User: The site on this cupin domain-containing protein from Halobacteria is mostly loops, with exposed backbone, histidines and many charges. How can a 71-residue minibinder grip such a polar surface?

Target: MVNVKSLQKLDGAPHANAFPSEEPKTIRLTLSEGEHVEPHAHPDREIVLYLISGALELQLDGEPYHVDQGDVVHFDGAQEISPVAKTDCTGLLVLAAKREAPNGKDLDNE

Starting binder: SNMSERQEQNYMNQFLQEAEALLEKGYTDEEVLKELGFDEPYFYRILKKNPEFRKRIEEIFRKYREKRKKQ

The predicted pose of the binder on its target:
Amino acid sequence: MVNVKSLQKLDGAPHANAFPSEEPKTIRLTLSEGEHVEPHAHPDREIVLYLISGALELQLDGEPYHVDQGDVVHFDGAQEISPVAKTDCTGLLVLAAKREAPNGKDLDNE
Amino acid sequence: SNMSERQEQNYMNQFLQEAEALLEKGYTDEEVLKELGFDEPYFYRILKKNPEFRKRIEEIFRKYREKRKKQ
Repeated sequence: MVNVKSLQKLDGAPHANAFPSEEPKTIRLTLSEGEHVEPHAHPDREIVLYLISGALELQLDGEPYHVDQGDVVHFDGAQEISPVAKTDCTGLLVLAAKREAPNGKDLDNE
Repeated sequence: SNMSERQEQNYMNQFLQEAEALLEKGYTDEEVLKELGFDEPYFYRILKKNPEFRKRIEEIFRKYREKRKKQ
């Protein structure tokens, strides 16, 4: 089944989930100038941010990364994440489940 | 670090929306909490300090338990 959503019509800020209960998680991020999201982590996720409009500083474990309109950022969710709006901004977050790490088995485990 | 009241309300509303969507798919209460709440530090912080959040979660879980009984 195909679900089509208009990001502009989603309810919620700073986060609005476009497809509740679906994978990958797809979230619209909306922040006003000077606003930040409290530092948080998503340990089991890889994250893509596409900034649709505005500018923000993406703080990852306290290290700042400048993100402008049109940028795509990929990062590990297993760190303290705090986007800080430099202007009013809107972005798309996609949170994908990480691949399972290989367990204790290897090629020579007989 | 303190979440603003607006960000707390947003978190609660998004949690409940996703919880209901999972319940509609047949998830049990426990499965929903594992999916959404288990590893979220904000979840437990808000749950402890906001009786309305706990109440809303319990109401939606009860609604879907009743719905399952009628099947």

Expert: It has to replace the water around those groups with suitable partners. The starting binder lays its first helix along target residues Ala13 to Glu22, while its third helix meets target Glu38 and His40. All structures and outcomes here are computed, with no experimental measurement behind them.

User: After changing binder Arg6 to Glu and Asp39 to Met, how well does it bind?

Expert: Far less well, by prediction, with no reliable pose. Arg6 in the first helix forms a salt bridge with target Glu35, which a glutamate would probably repel. Removing loop residue Asp39's charge near target Asp44 brings no rescue. The starting design remains the current lead.

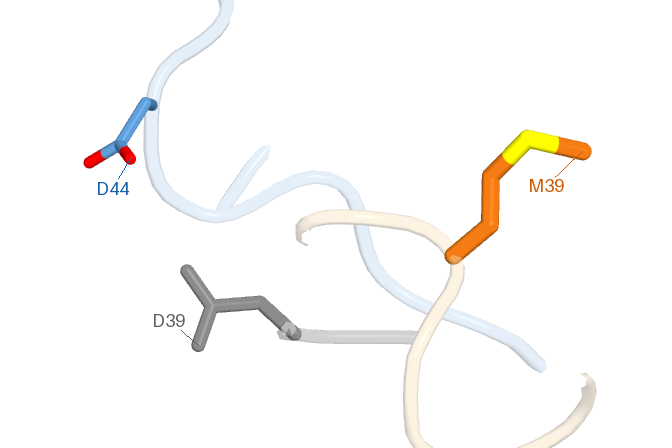
Asp39 to Met near target Asp44, overlaid on the earlier pose, with the old side chain gray, the new orange and the target's residues blue. Dashes in these pictures mark polar contacts in a single prediction; the text goes by what most predictions agree on, which may be fewer bonds.

User: Up, down or flat after Gln17 to Leu and Glu35 to Asp in the binder?

Expert: Predicted binding goes up, making this the current lead. Leu17 rests against target Pro20 as glutamine does. The shorter Asp35, in a loop, stays near target Glu23 but gains salt bridges with target Lys25 and Arg45. These plausibly help, though either change could contribute.

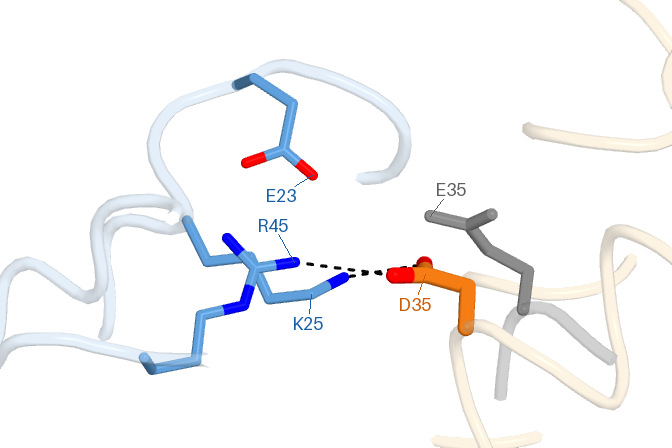
Binder Glu35 to Asp, with target Glu23, Lys25 and Arg45.

User: How would binder Asn10 to Leu and Lys25 to Asn change the interaction?

Expert: They are predicted to weaken it greatly, leaving no dependable pose. Asn10, in the first helix, hydrogen-bonds to the backbone of target Ala13 and His15, which leucine's side chain cannot do. Further along, binder Lys25 bonds to target Ser21 and pairs with target Glu22; asparagine lacks its reach and charge.

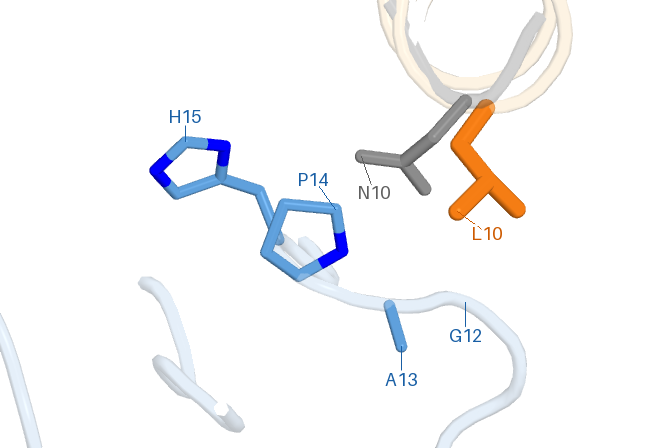
Asn10 to Leu on the earlier pose, beside target Gly12 through His15.

User: Do Asn10 to Ser and Phe43 to Val damage binding?

Expert: They do; modelled binding suffers badly, and the pose becomes uncertain. Serine may be too short for asparagine's backbone bonds. Phe43, in the third helix, has no steady target contact, but replacing it could disturb the binder's fold.

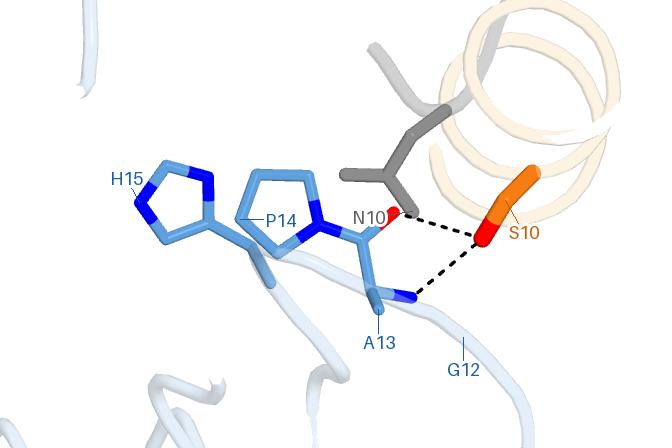
Asn10 to Ser, beside target Gly12 through His15.

User: How well does it bind after Leu17 to Phe and Glu18 to Thr?

Expert: Probably far less well, as no convincing complex is predicted. Glu18, in the first helix, hydrogen-bonds to target Asn17 and pairs with target Lys25. Threonine is shorter and neutral, while phenylalanine may crowd target Pro20.

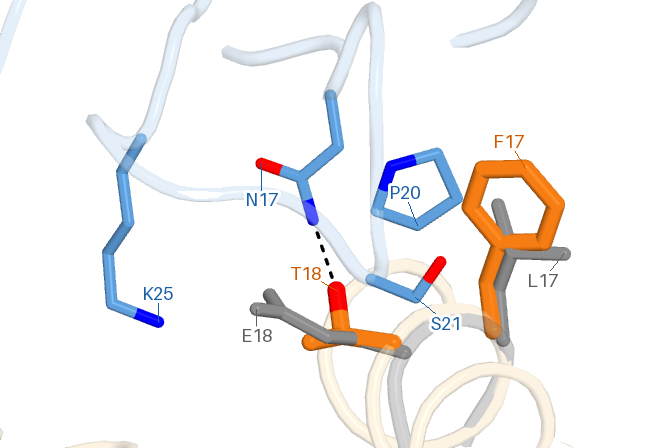
Glu18 to Thr and Leu17 to Phe, with target Asn17, Pro20, Ser21 and Lys25.

User: Is binding up, down or flat with Asn10 to Gln and Leu22 to Arg?

Expert: Sharply down in the prediction, without a settled pose. Glutamine keeps the amide, but its extra carbon may misalign it with the target backbone. Arginine puts a long, charged chain where Leu22 touches target Ser21.

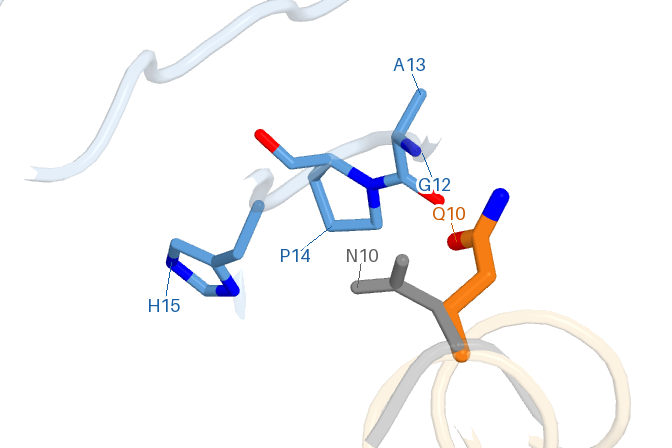
Asn10 to Gln on the earlier pose, beside target Gly12 through His15.

User: What would Met3 to Gln and Asp39 to Arg do to the interaction?

Expert: They are expected to leave it about the same, so the current lead stays. Near the binder's start, Gln3 adds contacts with target Glu35 and His36. Arg39 trades a bond to target Ala41's backbone for a salt bridge with target Asp44, and binder Glu40 gains a bond to target His42. These polar contacts may only repay the cost of displacing water.

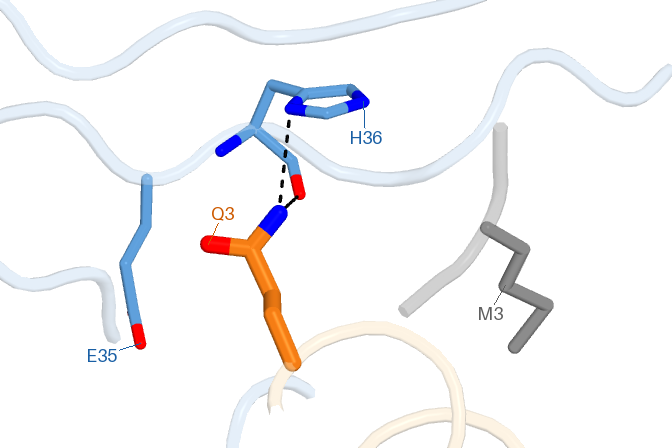
Met3 to Gln with target Glu35 and His36, the old binder overlaid on the new pose.

User: Is binding harmed by Phe38 to Ile and Tyr42 to Ile?

Expert: It isn't; predicted binding improves, and this becomes the current lead. Loop position 38 loses its packing against target His42, and position 42 in the third helix loses a glancing touch on target Glu38. Binder Lys25 also drops a bond to target Ser21. The contacts don't explain the gain.

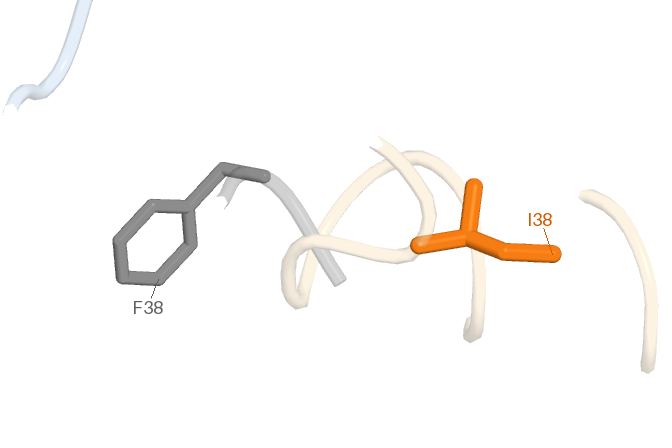
Phe38 to Ile, the old binder overlaid on the new pose, with no target residue near enough to draw.

User: After binder Asn10 to Trp and Lys25 to Ile, how is binding?

Expert: Much weaker by prediction, with no clear placement. Tryptophan is probably too bulky for asparagine's spot against the target backbone, and isoleucine cannot form lysine's salt bridge with target Glu22.

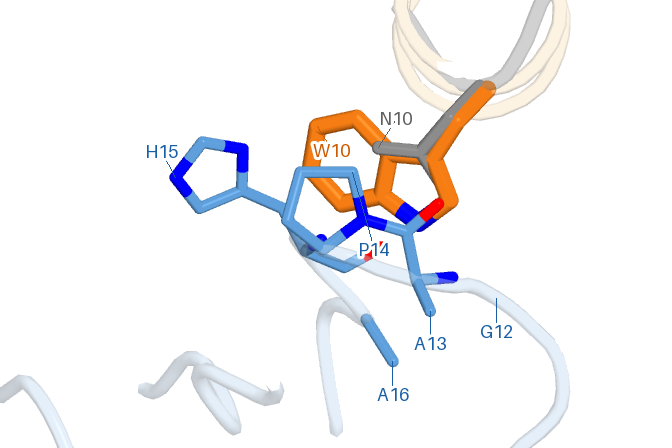
Asn10 to Trp on the earlier pose, beside target Gly12 through Ala16.

User: Up, down or flat for binder Met3 to His and Lys25 to His?

Expert: Computed binding is far down, and the pose is unreliable. Met3 only grazes target Glu38, so suspicion falls more on position 25, where a shorter, mostly neutral histidine would struggle to engage target Ser21 and Glu22.

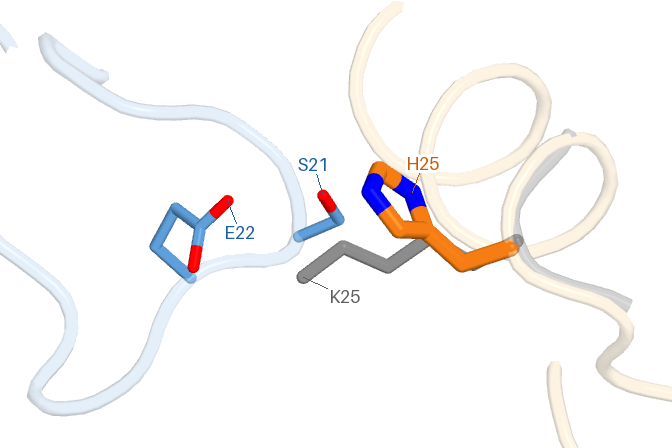
Binder Lys25 to His on the earlier pose, with target Ser21 and Glu22.

User: How would Ala21 to Ser and Leu22 to Gln affect the interaction?

Expert: They would weaken it severely in the model, which finds no trustworthy pose. These first-helix residues nestle against the target's Pro20 and Ser21 loop. Polar replacements may favor water over that close packing.

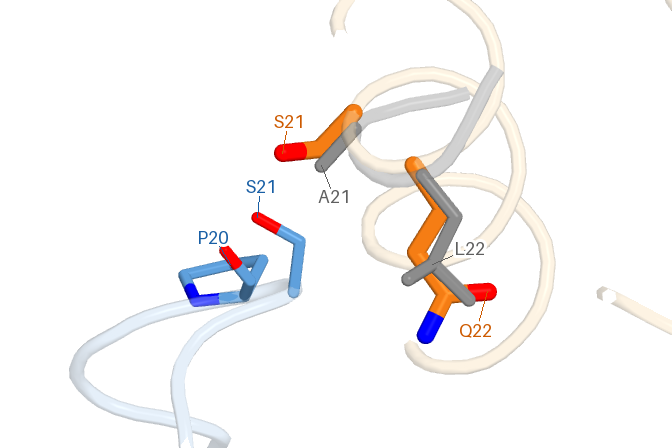
Ala21 to Ser and Leu22 to Gln on the earlier pose, with target Pro20 and Ser21.

User: Assess whether Glu18 to Asp and Asp35 to Gly damage binding.

Expert: They do; predicted binding falls steeply, with no secure pose. Both original acids pair with target Lys25, and Asp35 also with target Arg45. Shortening one and removing the other probably undoes this charge network.

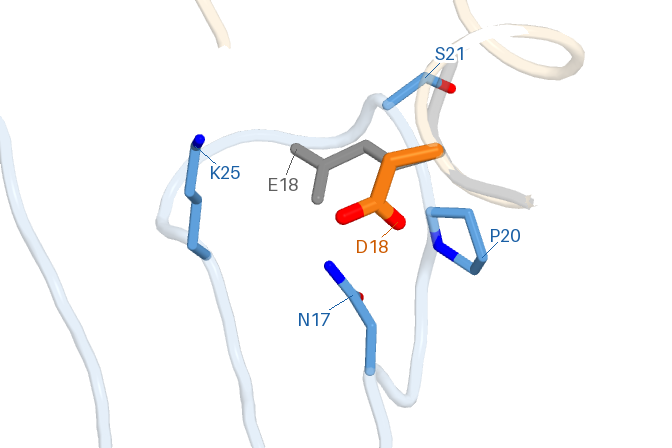
Glu18 to Asp on the earlier pose, with target Asn17, Pro20, Ser21 and Lys25.

User: How well does a design with Asn10 to Ser and Tyr11 to Met bind?

Expert: Far less well than the current lead, by prediction, and its placement is uncertain. Tyr11 has no steady target contact here, which points toward losing Asn10's backbone bonds, though methionine could also matter.

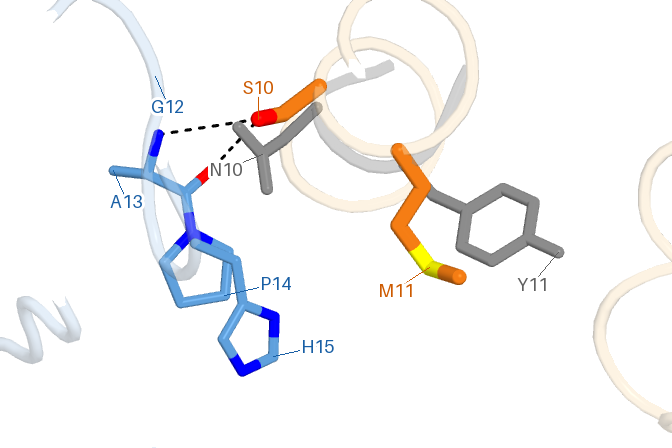
Asn10 to Ser and Tyr11 to Met, beside target Gly12 through His15.

User: Which way does binding go after Asn10 to Ser and Leu22 to Ala?

Expert: Far down in the model, again without a credible pose. Both side chains shrink, probably drawing back from the target backbone at position 10 and from target Ser21 at position 22.

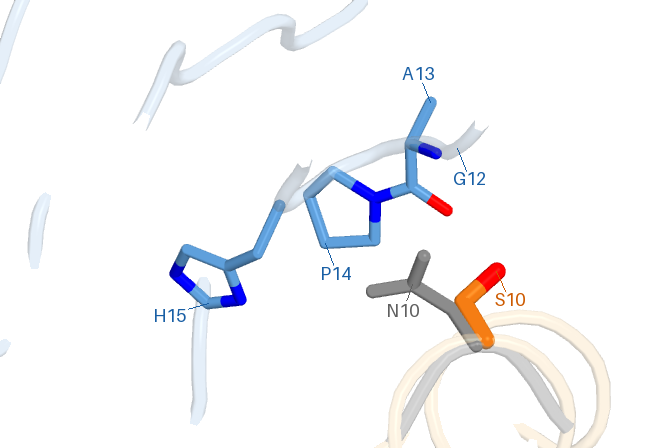
Asn10 to Ser on the earlier pose, beside target Gly12 through His15.

User: How would binder Lys25 to Arg and Asp35 to Leu alter the interaction?

Expert: They are predicted to weaken it. Arg25 keeps the bond to target Ser21's backbone and the bridge to target Glu22, but no longer packs against that serine. Leu35 merely brushes target Lys25 and Arg45. Losing those salt bridges is the likelier cause, and new packing of binder Glu18 against target Asn17 doesn't compensate.

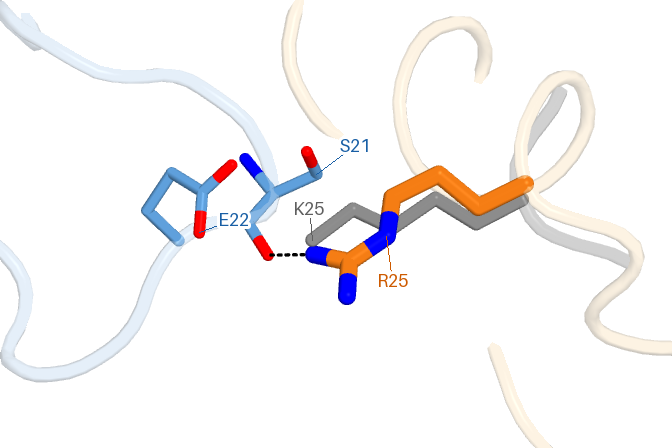
Binder Lys25 to Arg, with target Ser21 and Glu22.

User: Do Asn10 to Trp and Asp35 to Gln hurt binding?

Expert: They do; computed binding suffers heavily, and no firm pose emerges. A large ring replaces the amide that bonds to the target backbone, while neutral glutamine cannot form salt bridges with target Lys25 and Arg45. Either could be responsible.

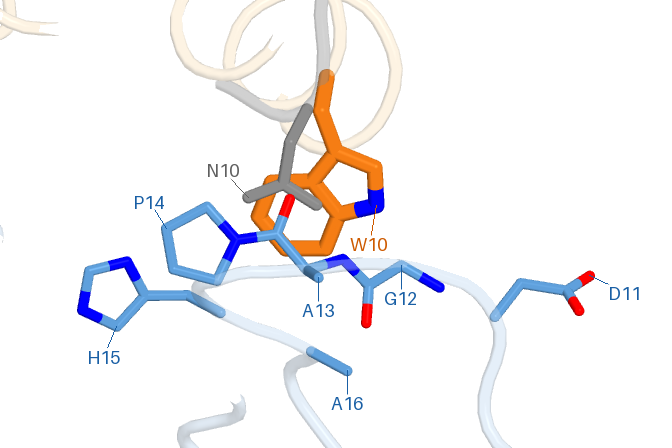
Asn10 to Trp, beside target Asp11 through Ala16.

User: After Arg6 to Lys and Glu40 to Arg, how well does it bind?

Expert: About as well as before, by prediction, so neither change is kept. Lys6 only skims target Ala13, losing arginine's backbone bond there and its bridge to target Glu35. In the third helix, Arg40 bonds to the backbone of target Ala41, a residue Glu40 hardly reaches. The effects may cancel, or both may be small.

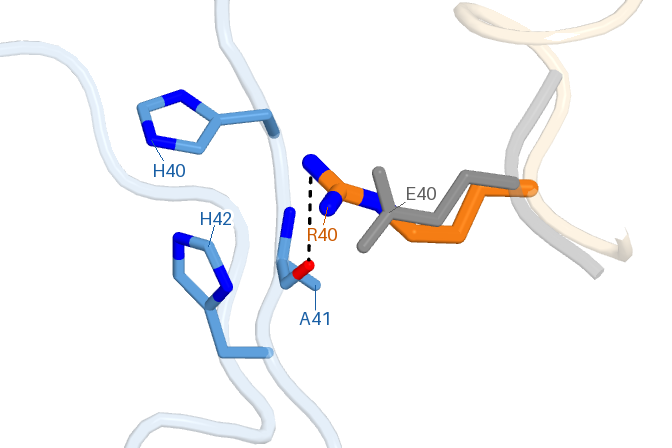
Glu40 to Arg, with target His40, Ala41 and His42.

User: Up, down or flat after Gly37 to Trp and Asp39 to Ser?

Expert: Up, in the prediction, and this becomes the current lead. Neither original loop residue holds a steady target contact. Trp37 lies against target His15, Lys25 and Ile27, and its backbone bonds to target His42, while Ser39 meets target His40. Binder Asn10 and Tyr11 gain packing against target His15, and binder Lys25 regains its bond to target Ser21. Burying more surface probably helps, though the two changes can't be separated.

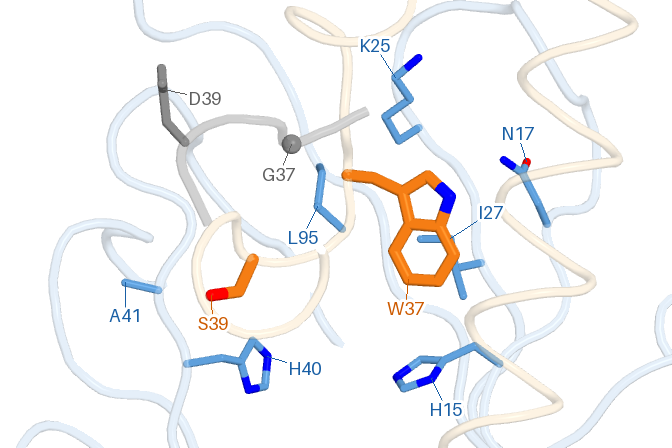
Gly37 to Trp and Asp39 to Ser, the old binder overlaid on the new pose, with target residues including His15, Lys25, Ile27 and His40.

User: Which design is best overall, and what does this target want?

Expert: That last design is best, with a confidently modelled interface and far better predicted binding than the start. It carries Gln17 to Leu, Glu35 to Asp, Gly37 to Trp, Phe38 to Ile, Asp39 to Ser and Tyr42 to Ile.

Final binder: SNMSERQEQNYMNQFLLEAEALLEKGYTDEEVLKDLWISEPIFYRILKKNPEFRKRIEEIFRKYREKRKKQ

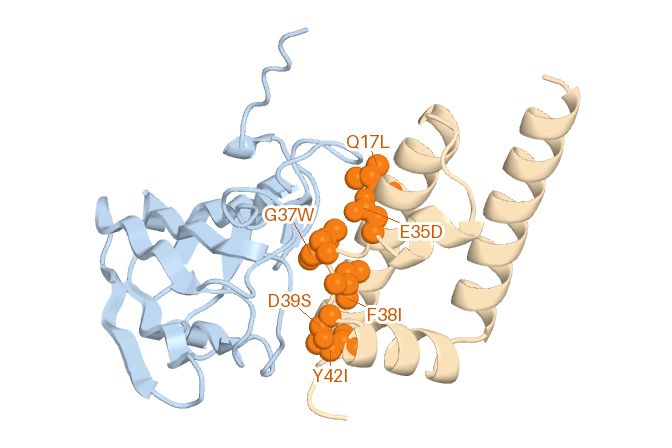
The final complex, with the target pale blue, the binder pale orange and side chains that differ from the start as orange spheres.

The predictions favor a first helix whose amides, Gln7, Asn10 and Gln14, hydrogen-bond to the target's backbone, followed by nonpolar Leu17, Ala21 and Leu22 against target Pro20 and Ser21. They favor matched charges: binder Glu18 and Asp35 facing the patch formed by target Lys25 and Arg45, and binder Arg6, Lys25 and Arg45 facing target Glu35, Glu22 and Glu38 respectively. In and beside the binder's loop, they favor a large aromatic at 37 together with serine at 39, and isoleucines at 38 and 42.

They disfavor replacing Asn10, placing an acid at binder position 6, removing the charge at 18, 25 or 35, and making 21 and 22 polar. Extra polar contacts at 3, 39 and 40 bring no clear predicted gain. Because every design pairs two changes, each preference for a single position remains an inference.